User: The target is a Rieske domain-containing protein from Pseudomonadota.

Target sequence: MDKKQAASEWIRVCNITEIPDDMGFKLQIENDYAIAAFRVGQEYFVVEDKCTHGAASLSEGFIEGFEIECPFHGGKFDLRSGKPTAFPCTLSIQTHEVRIEENALYALIYLDKIQPENNDR

Starting minibinder: GEEELRAALDRVFREFLPEIREEPAAGKYEIKRDSQAARVSQEDRQEMLARLREMLSRALREEGFFFSFEREEELLVEVWMAFLREIRKDLRAQ

Modelled complex:
Amino acid sequence: MDKKQAASEWIRVCNITEIPDDMGFKLQIENDYAIAAFRVGQEYFVVEDKCTHGAASLSEGFIEGFEIECPFHGGKFDLRSGKPTAFPCTLSIQTHEVRIEENALYALIYLDKIQPENNDR
Amino acid sequence: GEEELRAALDRVFREFLPEIREEPAAGKYEIKRDSQAARVSQEDRQEMLARLREMLSRALREEGFFFSFEREEELLVEVWMAFLREIRKDLRAQ
């Protein structure tokens, strides 16, 4: 049995044909967390949907190579690493490991990212 | 309250949209058609957002709203994203 470092679960995101050529496909997982799926050539990427600079949705941004440009401020992130690549974005976005099985895209989602905050008494 | 806010946002949107689509002046904003994306250059985006912010701030003040700068930013994002979605509807018209 593998040693659990953090609880995580593979989530089916979409059929790969649902991912637009020049935009992302958004999947709302919980009230506070959404992911965006992108296709670049023959590769697929899943990242958190919310731009770290504001409330804009990266699935509605502009794809150029392996970068996603925030549709509001024009900051960019590398889809492979989640690292910011252009001002004004300075914080990384979360990336998620992906897998394709029979034309369905899956993403590995950490339960810590989607569990309610509830340790306040 | 919310009806007046929504009306102000709608007026800004309706005033802003024609400037983008049917601007007769040379060297207007270019929205490049790619399959499903309405790409706007960084330079054009900065100019468009500056104009949209000015229009939004004026409309809000005329309706008696005095929001924090953070709240006005949220509203600006909402109007901007509505604009992009509207442009994209035109592109998907096949």

Reply: All structures and binding effects here come from computation, not measurement.

User: Is V77E a predicted upgrade over the starting design for binding?

Reply: Yes, it's an upgrade, and it becomes the baseline. In the binder's third helix, V77 rests against the target's F72. Glutamate keeps that contact, reaches the target's G54, A55 and A56, and hydrogen-bonds to the backbone of both alanines. Extending to this loop probably explains the gain.

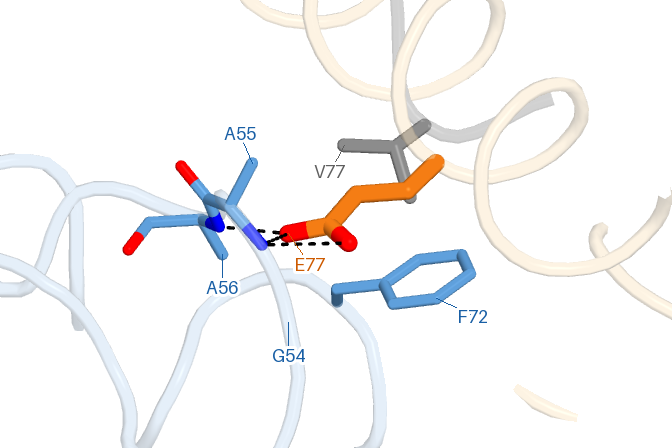
V77E beside the target's G54, A55, A56 and F72, with the old side chain gray, the new one orange and target residues blue. Throughout, dashed lines are the polar contacts of just the one model drawn; the text counts only contacts that most of the models share.

User: For predicted binding, is Q36R an improvement or a regression?

Reply: A regression. Q36, in a binder loop, only grazes the target's D22 and M23, and arginine merely brushes D22 without forming a salt bridge. The binder's neighboring A37 also loses contact with the target's F62, which may account for the drop.

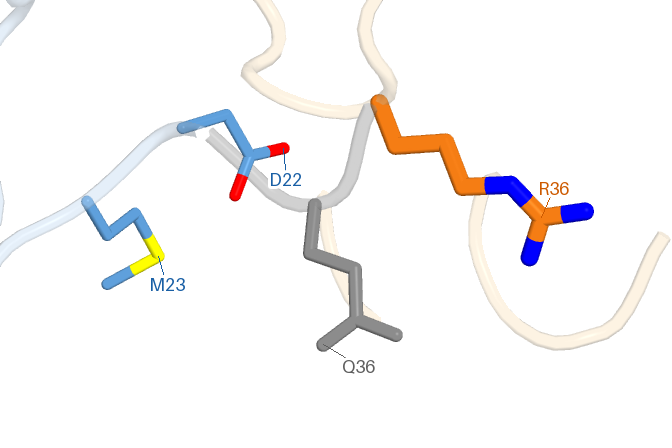
Q36R near the target's D22 and M23.

User: Does R45K make the modelled association less stable?

Reply: Yes, much less stable. R45, in the binder's second helix, forms a salt bridge with the target's E69, whereas the mutant has no reliable docked arrangement. Lysine keeps the positive charge, so arginine's reach and broad hydrogen-bonding tip seem to matter.

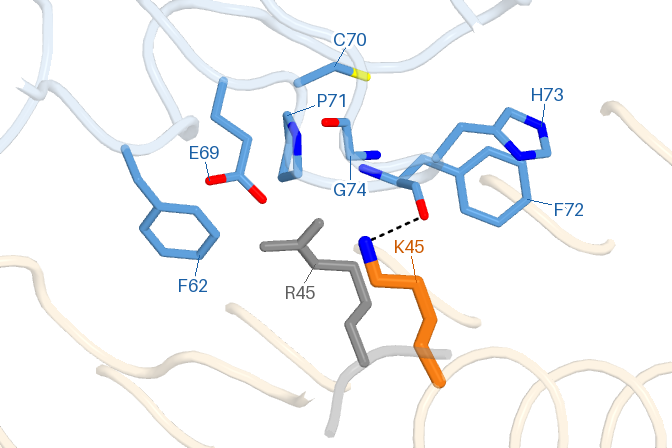
R45K with the target's F62, E69 and the stretch through G74.

User: Is R39Y predicted to harm or help the complex?

Reply: It's very harmful. From the binder's second strand, R39 lies against the target's F62, hydrogen-bonds to the backbone of I63 and pairs with E69. With tyrosine, no convincing complex emerges, perhaps because its large, rigid ring fits poorly there.

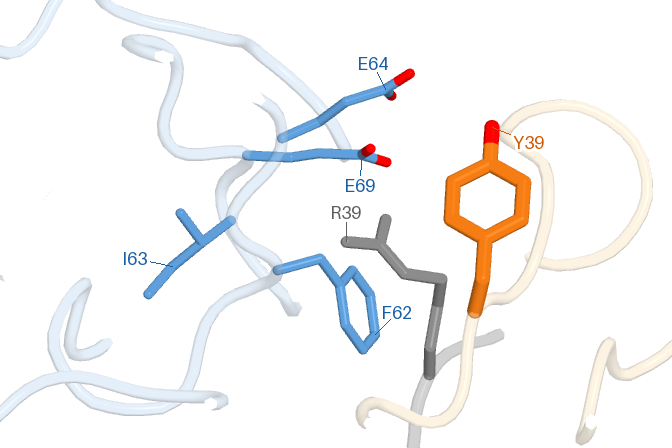
R39Y with the target's F62, I63, E64 and E69.

User: How would you tag Q36K for predicted binding: better, worse or tie?

Reply: Worse. The glutamine's faint contacts with the target's D22 and M23 give way to a lysine with no lasting partner. A positive charge near this acidic loop is apparently not enough.

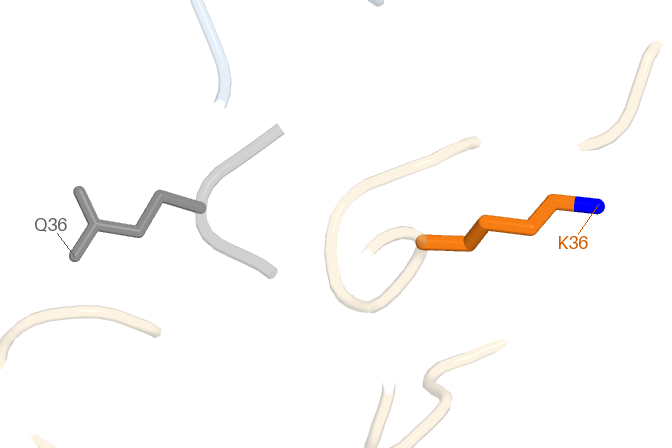
Q36K, with the old binder superimposed on the new pose and no target residue close enough to draw.

User: Is Q36R/I87M an expected upgrade over the baseline?

Reply: No, it's a large downgrade, with no dependable binding pose. Before the change, binder residue Q36 skims the target, and I87 in the third helix has no steady contact with it. Q36R alone does less damage, which suggests I87M adds to the loss, though the contacts don't show how.

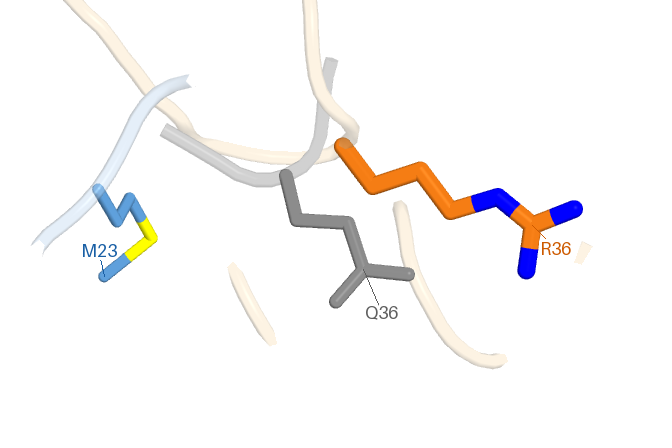
Q36R from the double mutant, overlaid on the earlier pose near the target's M23.

User: Is R14E/Q36R an improvement or a regression in computed binding?

Reply: A regression. Position 14, in the binder's first helix, makes no steady target contact as either residue. The binder's R36 only skirts the target's P20, D21 and D22, and its A37 again comes off the target's F62. This resembles Q36R alone, so R14E offers no evident rescue.

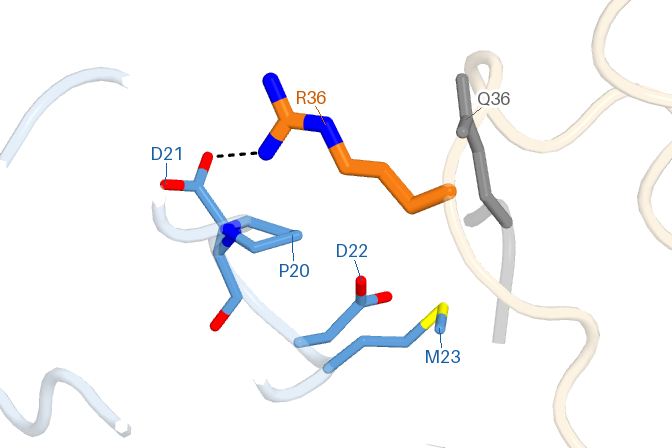
Q36R from the R14E/Q36R mutant beside the target's P20, D21, D22 and M23.

User: Does A37F make the predicted association less stable?

Reply: Yes, far less. A37, in the binder's second strand, tucks against the target's M23 and F62. The phenylalanine mutant finds no trustworthy pose, plausibly because a stiff aromatic ring cannot fit where a methyl group sits.

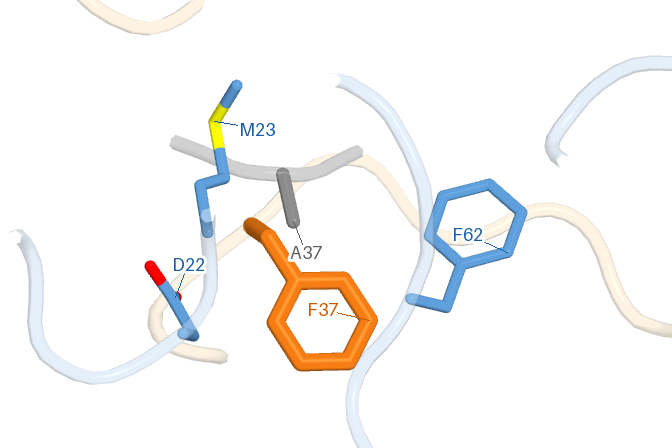
A37F overlaid on the earlier pose, with the target's D22, M23 and F62.

User: Is E73Y harmful or helpful to the modelled complex?

Reply: Strongly harmful. E73, in the binder's third helix, hydrogen-bonds to the target's H73. Tyrosine is bulkier and lacks the carboxylate, and the mutant has no well-defined docking. Either the lost bond or crowding could be responsible.

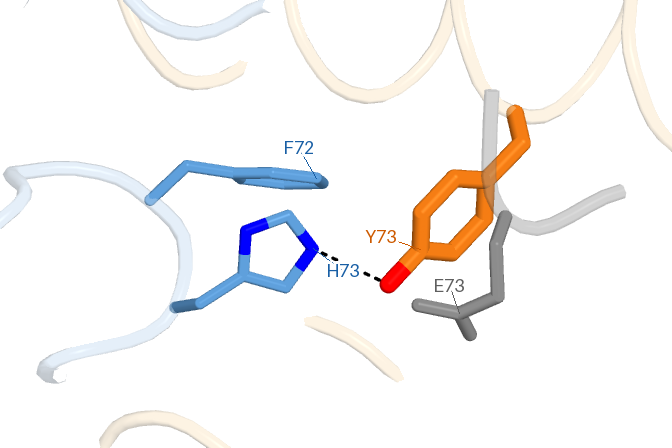
E73Y next to the target's F72 and H73.

User: Is P24M/Q36R predicted to be better, worse or a tie?

Reply: Better by a wide margin, and this mutant is the new baseline. Position 24, in the binder's first helix, has no steady target contact before or after. At binder position 36, however, a glancing touch becomes real packing against the target's D21 and I63. The binder's Q42 now contacts and hydrogen-bonds to the target's E69, and its L84 meets the target's F62. In exchange, the binder's A37 leaves that F62, and its R88 loses a salt bridge to the target's E60.

Since Q36R alone is unfavorable, replacing the proline may let the binder settle differently. Without P24M on its own, though, the gain belongs to the pair.

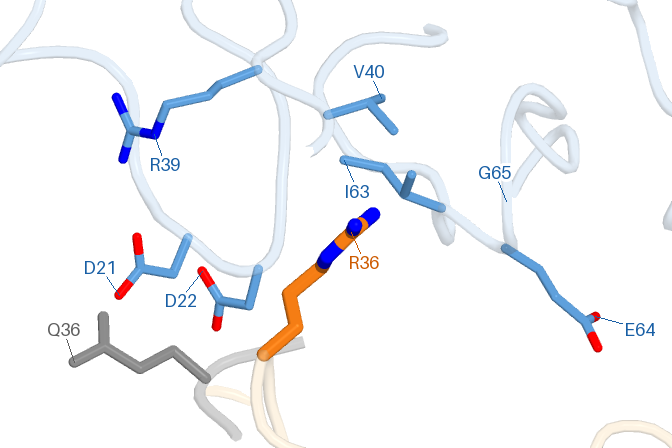
Q36R with the old binder superimposed on the new pose, near target residues including D21, D22 and I63.

User: Is E77L an upgrade over that baseline for predicted binding?

Reply: Yes, it's an upgrade, and it carries forward. Leucine covers the target's A55, A56 and F72 as glutamate does, but gives up the hydrogen bond to the backbone of A56. The binder's R39 also gains a bond to the target's I63 backbone. Filling this largely nonpolar patch without burying a charge seems worth more than the lost bond.

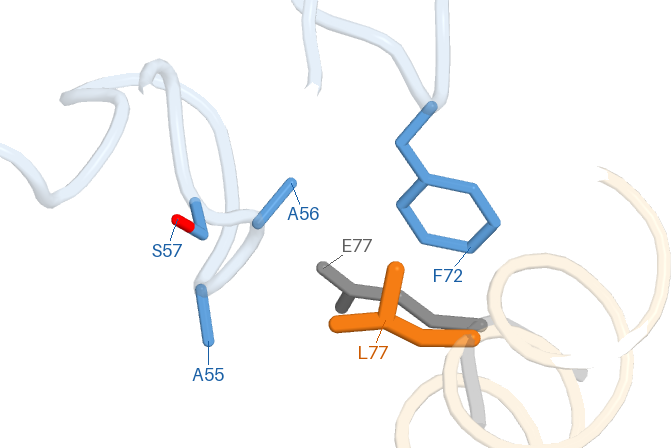
E77L against the target's A55, A56, S57 and F72.

User: In terms of expected binding, is A37K an improvement or a regression?

Reply: Neither; it performs on par, so the baseline keeps alanine. Both residues lean on the target's D22. Lysine adds a hydrogen bond to the target's I63 backbone while the binder's R39 loses its own, which looks like an even trade. Flexibility may let lysine fit where phenylalanine does not, although the baselines differ.

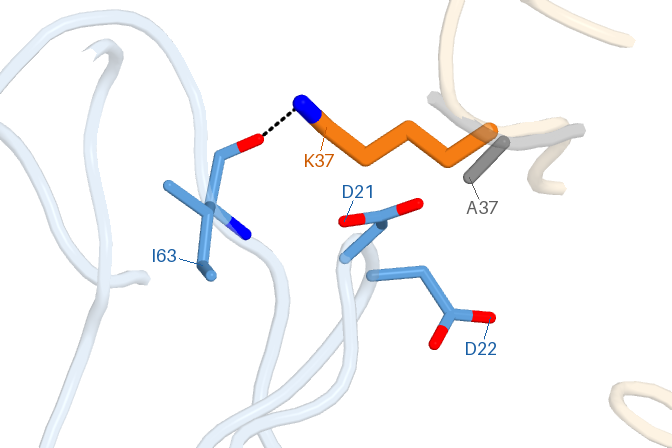
A37K with the target's D21, D22 and I63.

User: Does L77F make the computed association less stable?

Reply: Yes, it becomes less stable. Phenylalanine retains leucine's contacts with the target's A56 and F72 but misses A55. Meanwhile, the binder's R39 exchanges its bond to the target's I63 backbone for a salt bridge with E64. Shape appears to count here as well as hydrophobicity.

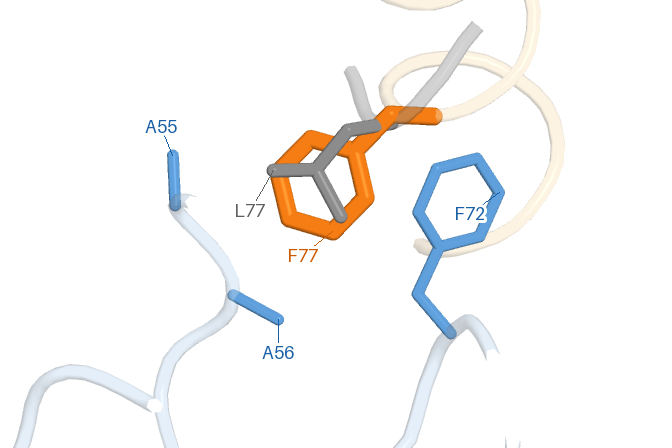
L77F against the target's A55, A56 and F72.

User: Is R85Y expected to be harmful or helpful to the complex?

Reply: Harmful. R85, in the binder's third helix, makes a salt bridge with the target's E60, while tyrosine finds no consistent partner. The binder's R88 also loses a hydrogen bond to the target's D22 backbone. The charge pair probably helps secure this end of the helix.

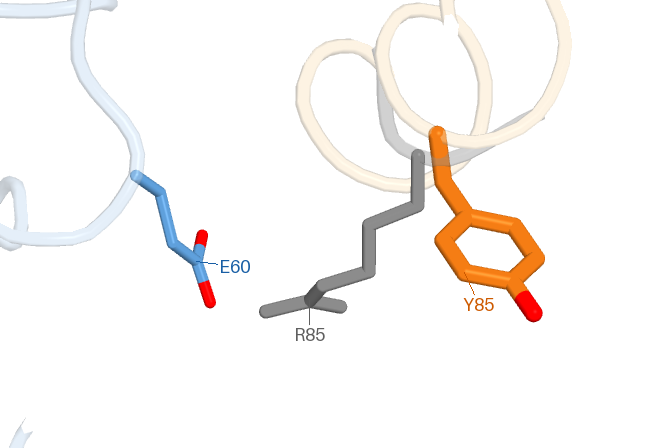
R85Y near the target's E60.

User: Which tag fits the prediction for R36E: better, worse or tie?

Reply: Tie, so arginine stays. Glutamate still lies against the target's D21, despite their like charges, but loses the contact with I63. The binder's R39 also drops its bond to that isoleucine's backbone. The contacts don't explain why this costs so little, but positive charge at binder position 36 seems dispensable.

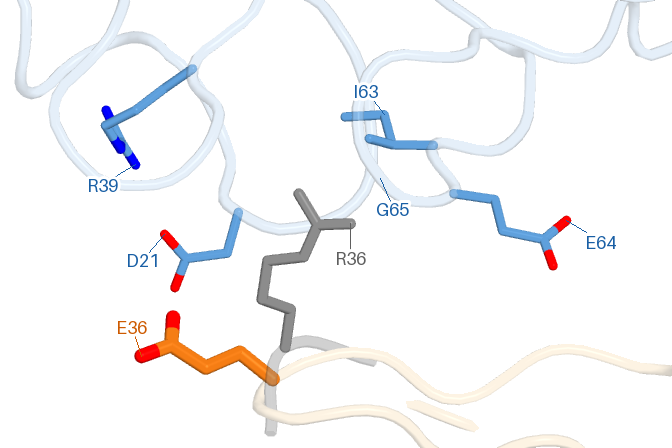
R36E among the target's D21, R39, I63, E64 and G65.

User: Is L77S/M81D a predicted upgrade over the baseline?

Reply: No, it's a steep downgrade, and the binder docks differently. Serine keeps only the target's F72 from leucine's contacts, losing A55 and A56. M81, a turn further along the binder's helix, rests on the target's E60 and P71, but aspartate holds neither. Lost nonpolar packing and repulsion from E60 are both plausible causes, and the two substitutions can't be separated.

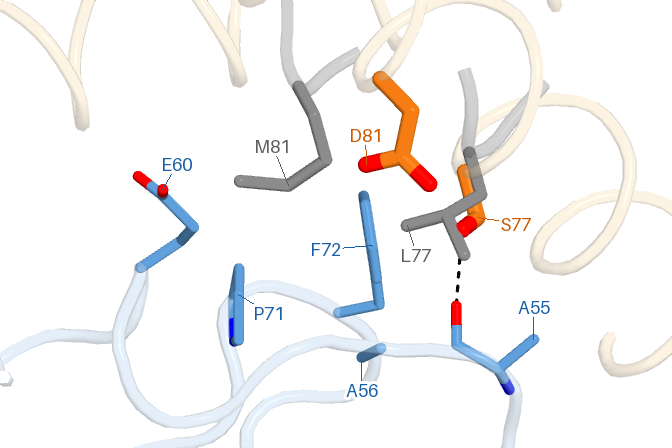
L77S/M81D with the target's A55, A56, E60, P71 and F72.

User: Is R39H an improvement or a regression in modelled binding?

Reply: Neither; it's about level, and the baseline stands. Histidine preserves arginine's packing on the target's F62 but not its hydrogen bond to the I63 backbone. On this baseline, that bond and a full positive charge appear optional, and a ring smaller than tyrosine's is tolerated.

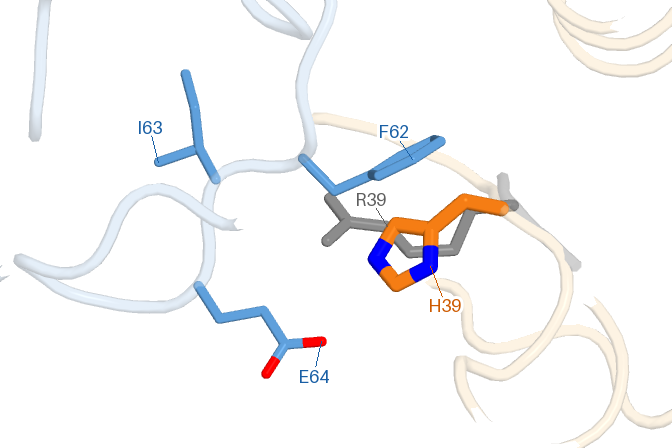
R39H with the target's F62, I63 and E64.

User: Which design comes out best overall?

Reply: The one carrying P24M/Q36R/V77L relative to the start. It is predicted to bind far better than the starting design, with a confidently modelled interface.

Final sequence: GEEELRAALDRVFREFLPEIREEMAAGKYEIKRDSRAARVSQEDRQEMLARLREMLSRALREEGFFFSFEREEELLLEVWMAFLREIRKDLRAQ

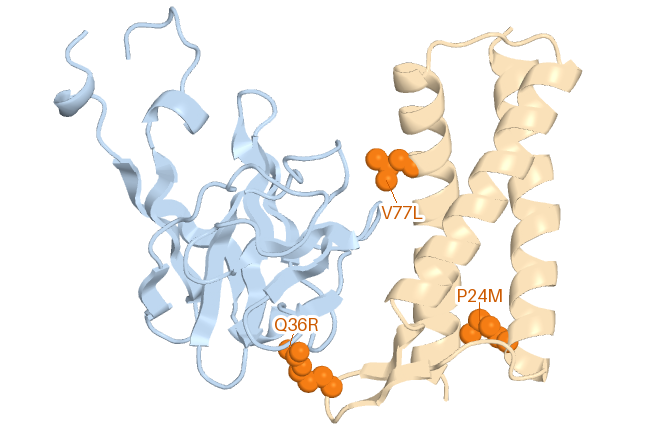
The final complex, with the target pale blue, the binder pale orange and side chains that differ from the start as orange spheres.

User: What does this target want from a binder?

Reply: The predictions favor nonpolar packing around the target's P71 and F72, supplied by the binder's L49, L76, L77, W80, M81 and L84. Of these, only position 77 is varied on its own, and it prefers leucine, which also covers the target's A55 and A56.

Around that patch, they favor specific polar partners: the binder's R45 for the target's E69, its E73 for the target's H73, and its R85 for the target's E60. In the final model, the binder's R88 and R92 also pair with the target's D22. Binder position 39 lies on the target's F62 and accepts arginine or histidine, while position 37 accepts alanine or lysine. M24 and R36 help as a pair, though the charge at 36 matters little afterward.

The predictions disfavor large aromatic rings at binder positions 37, 39, 73, 77 and 85, lysine in place of R45, and short polar side chains at 77 and 81 together.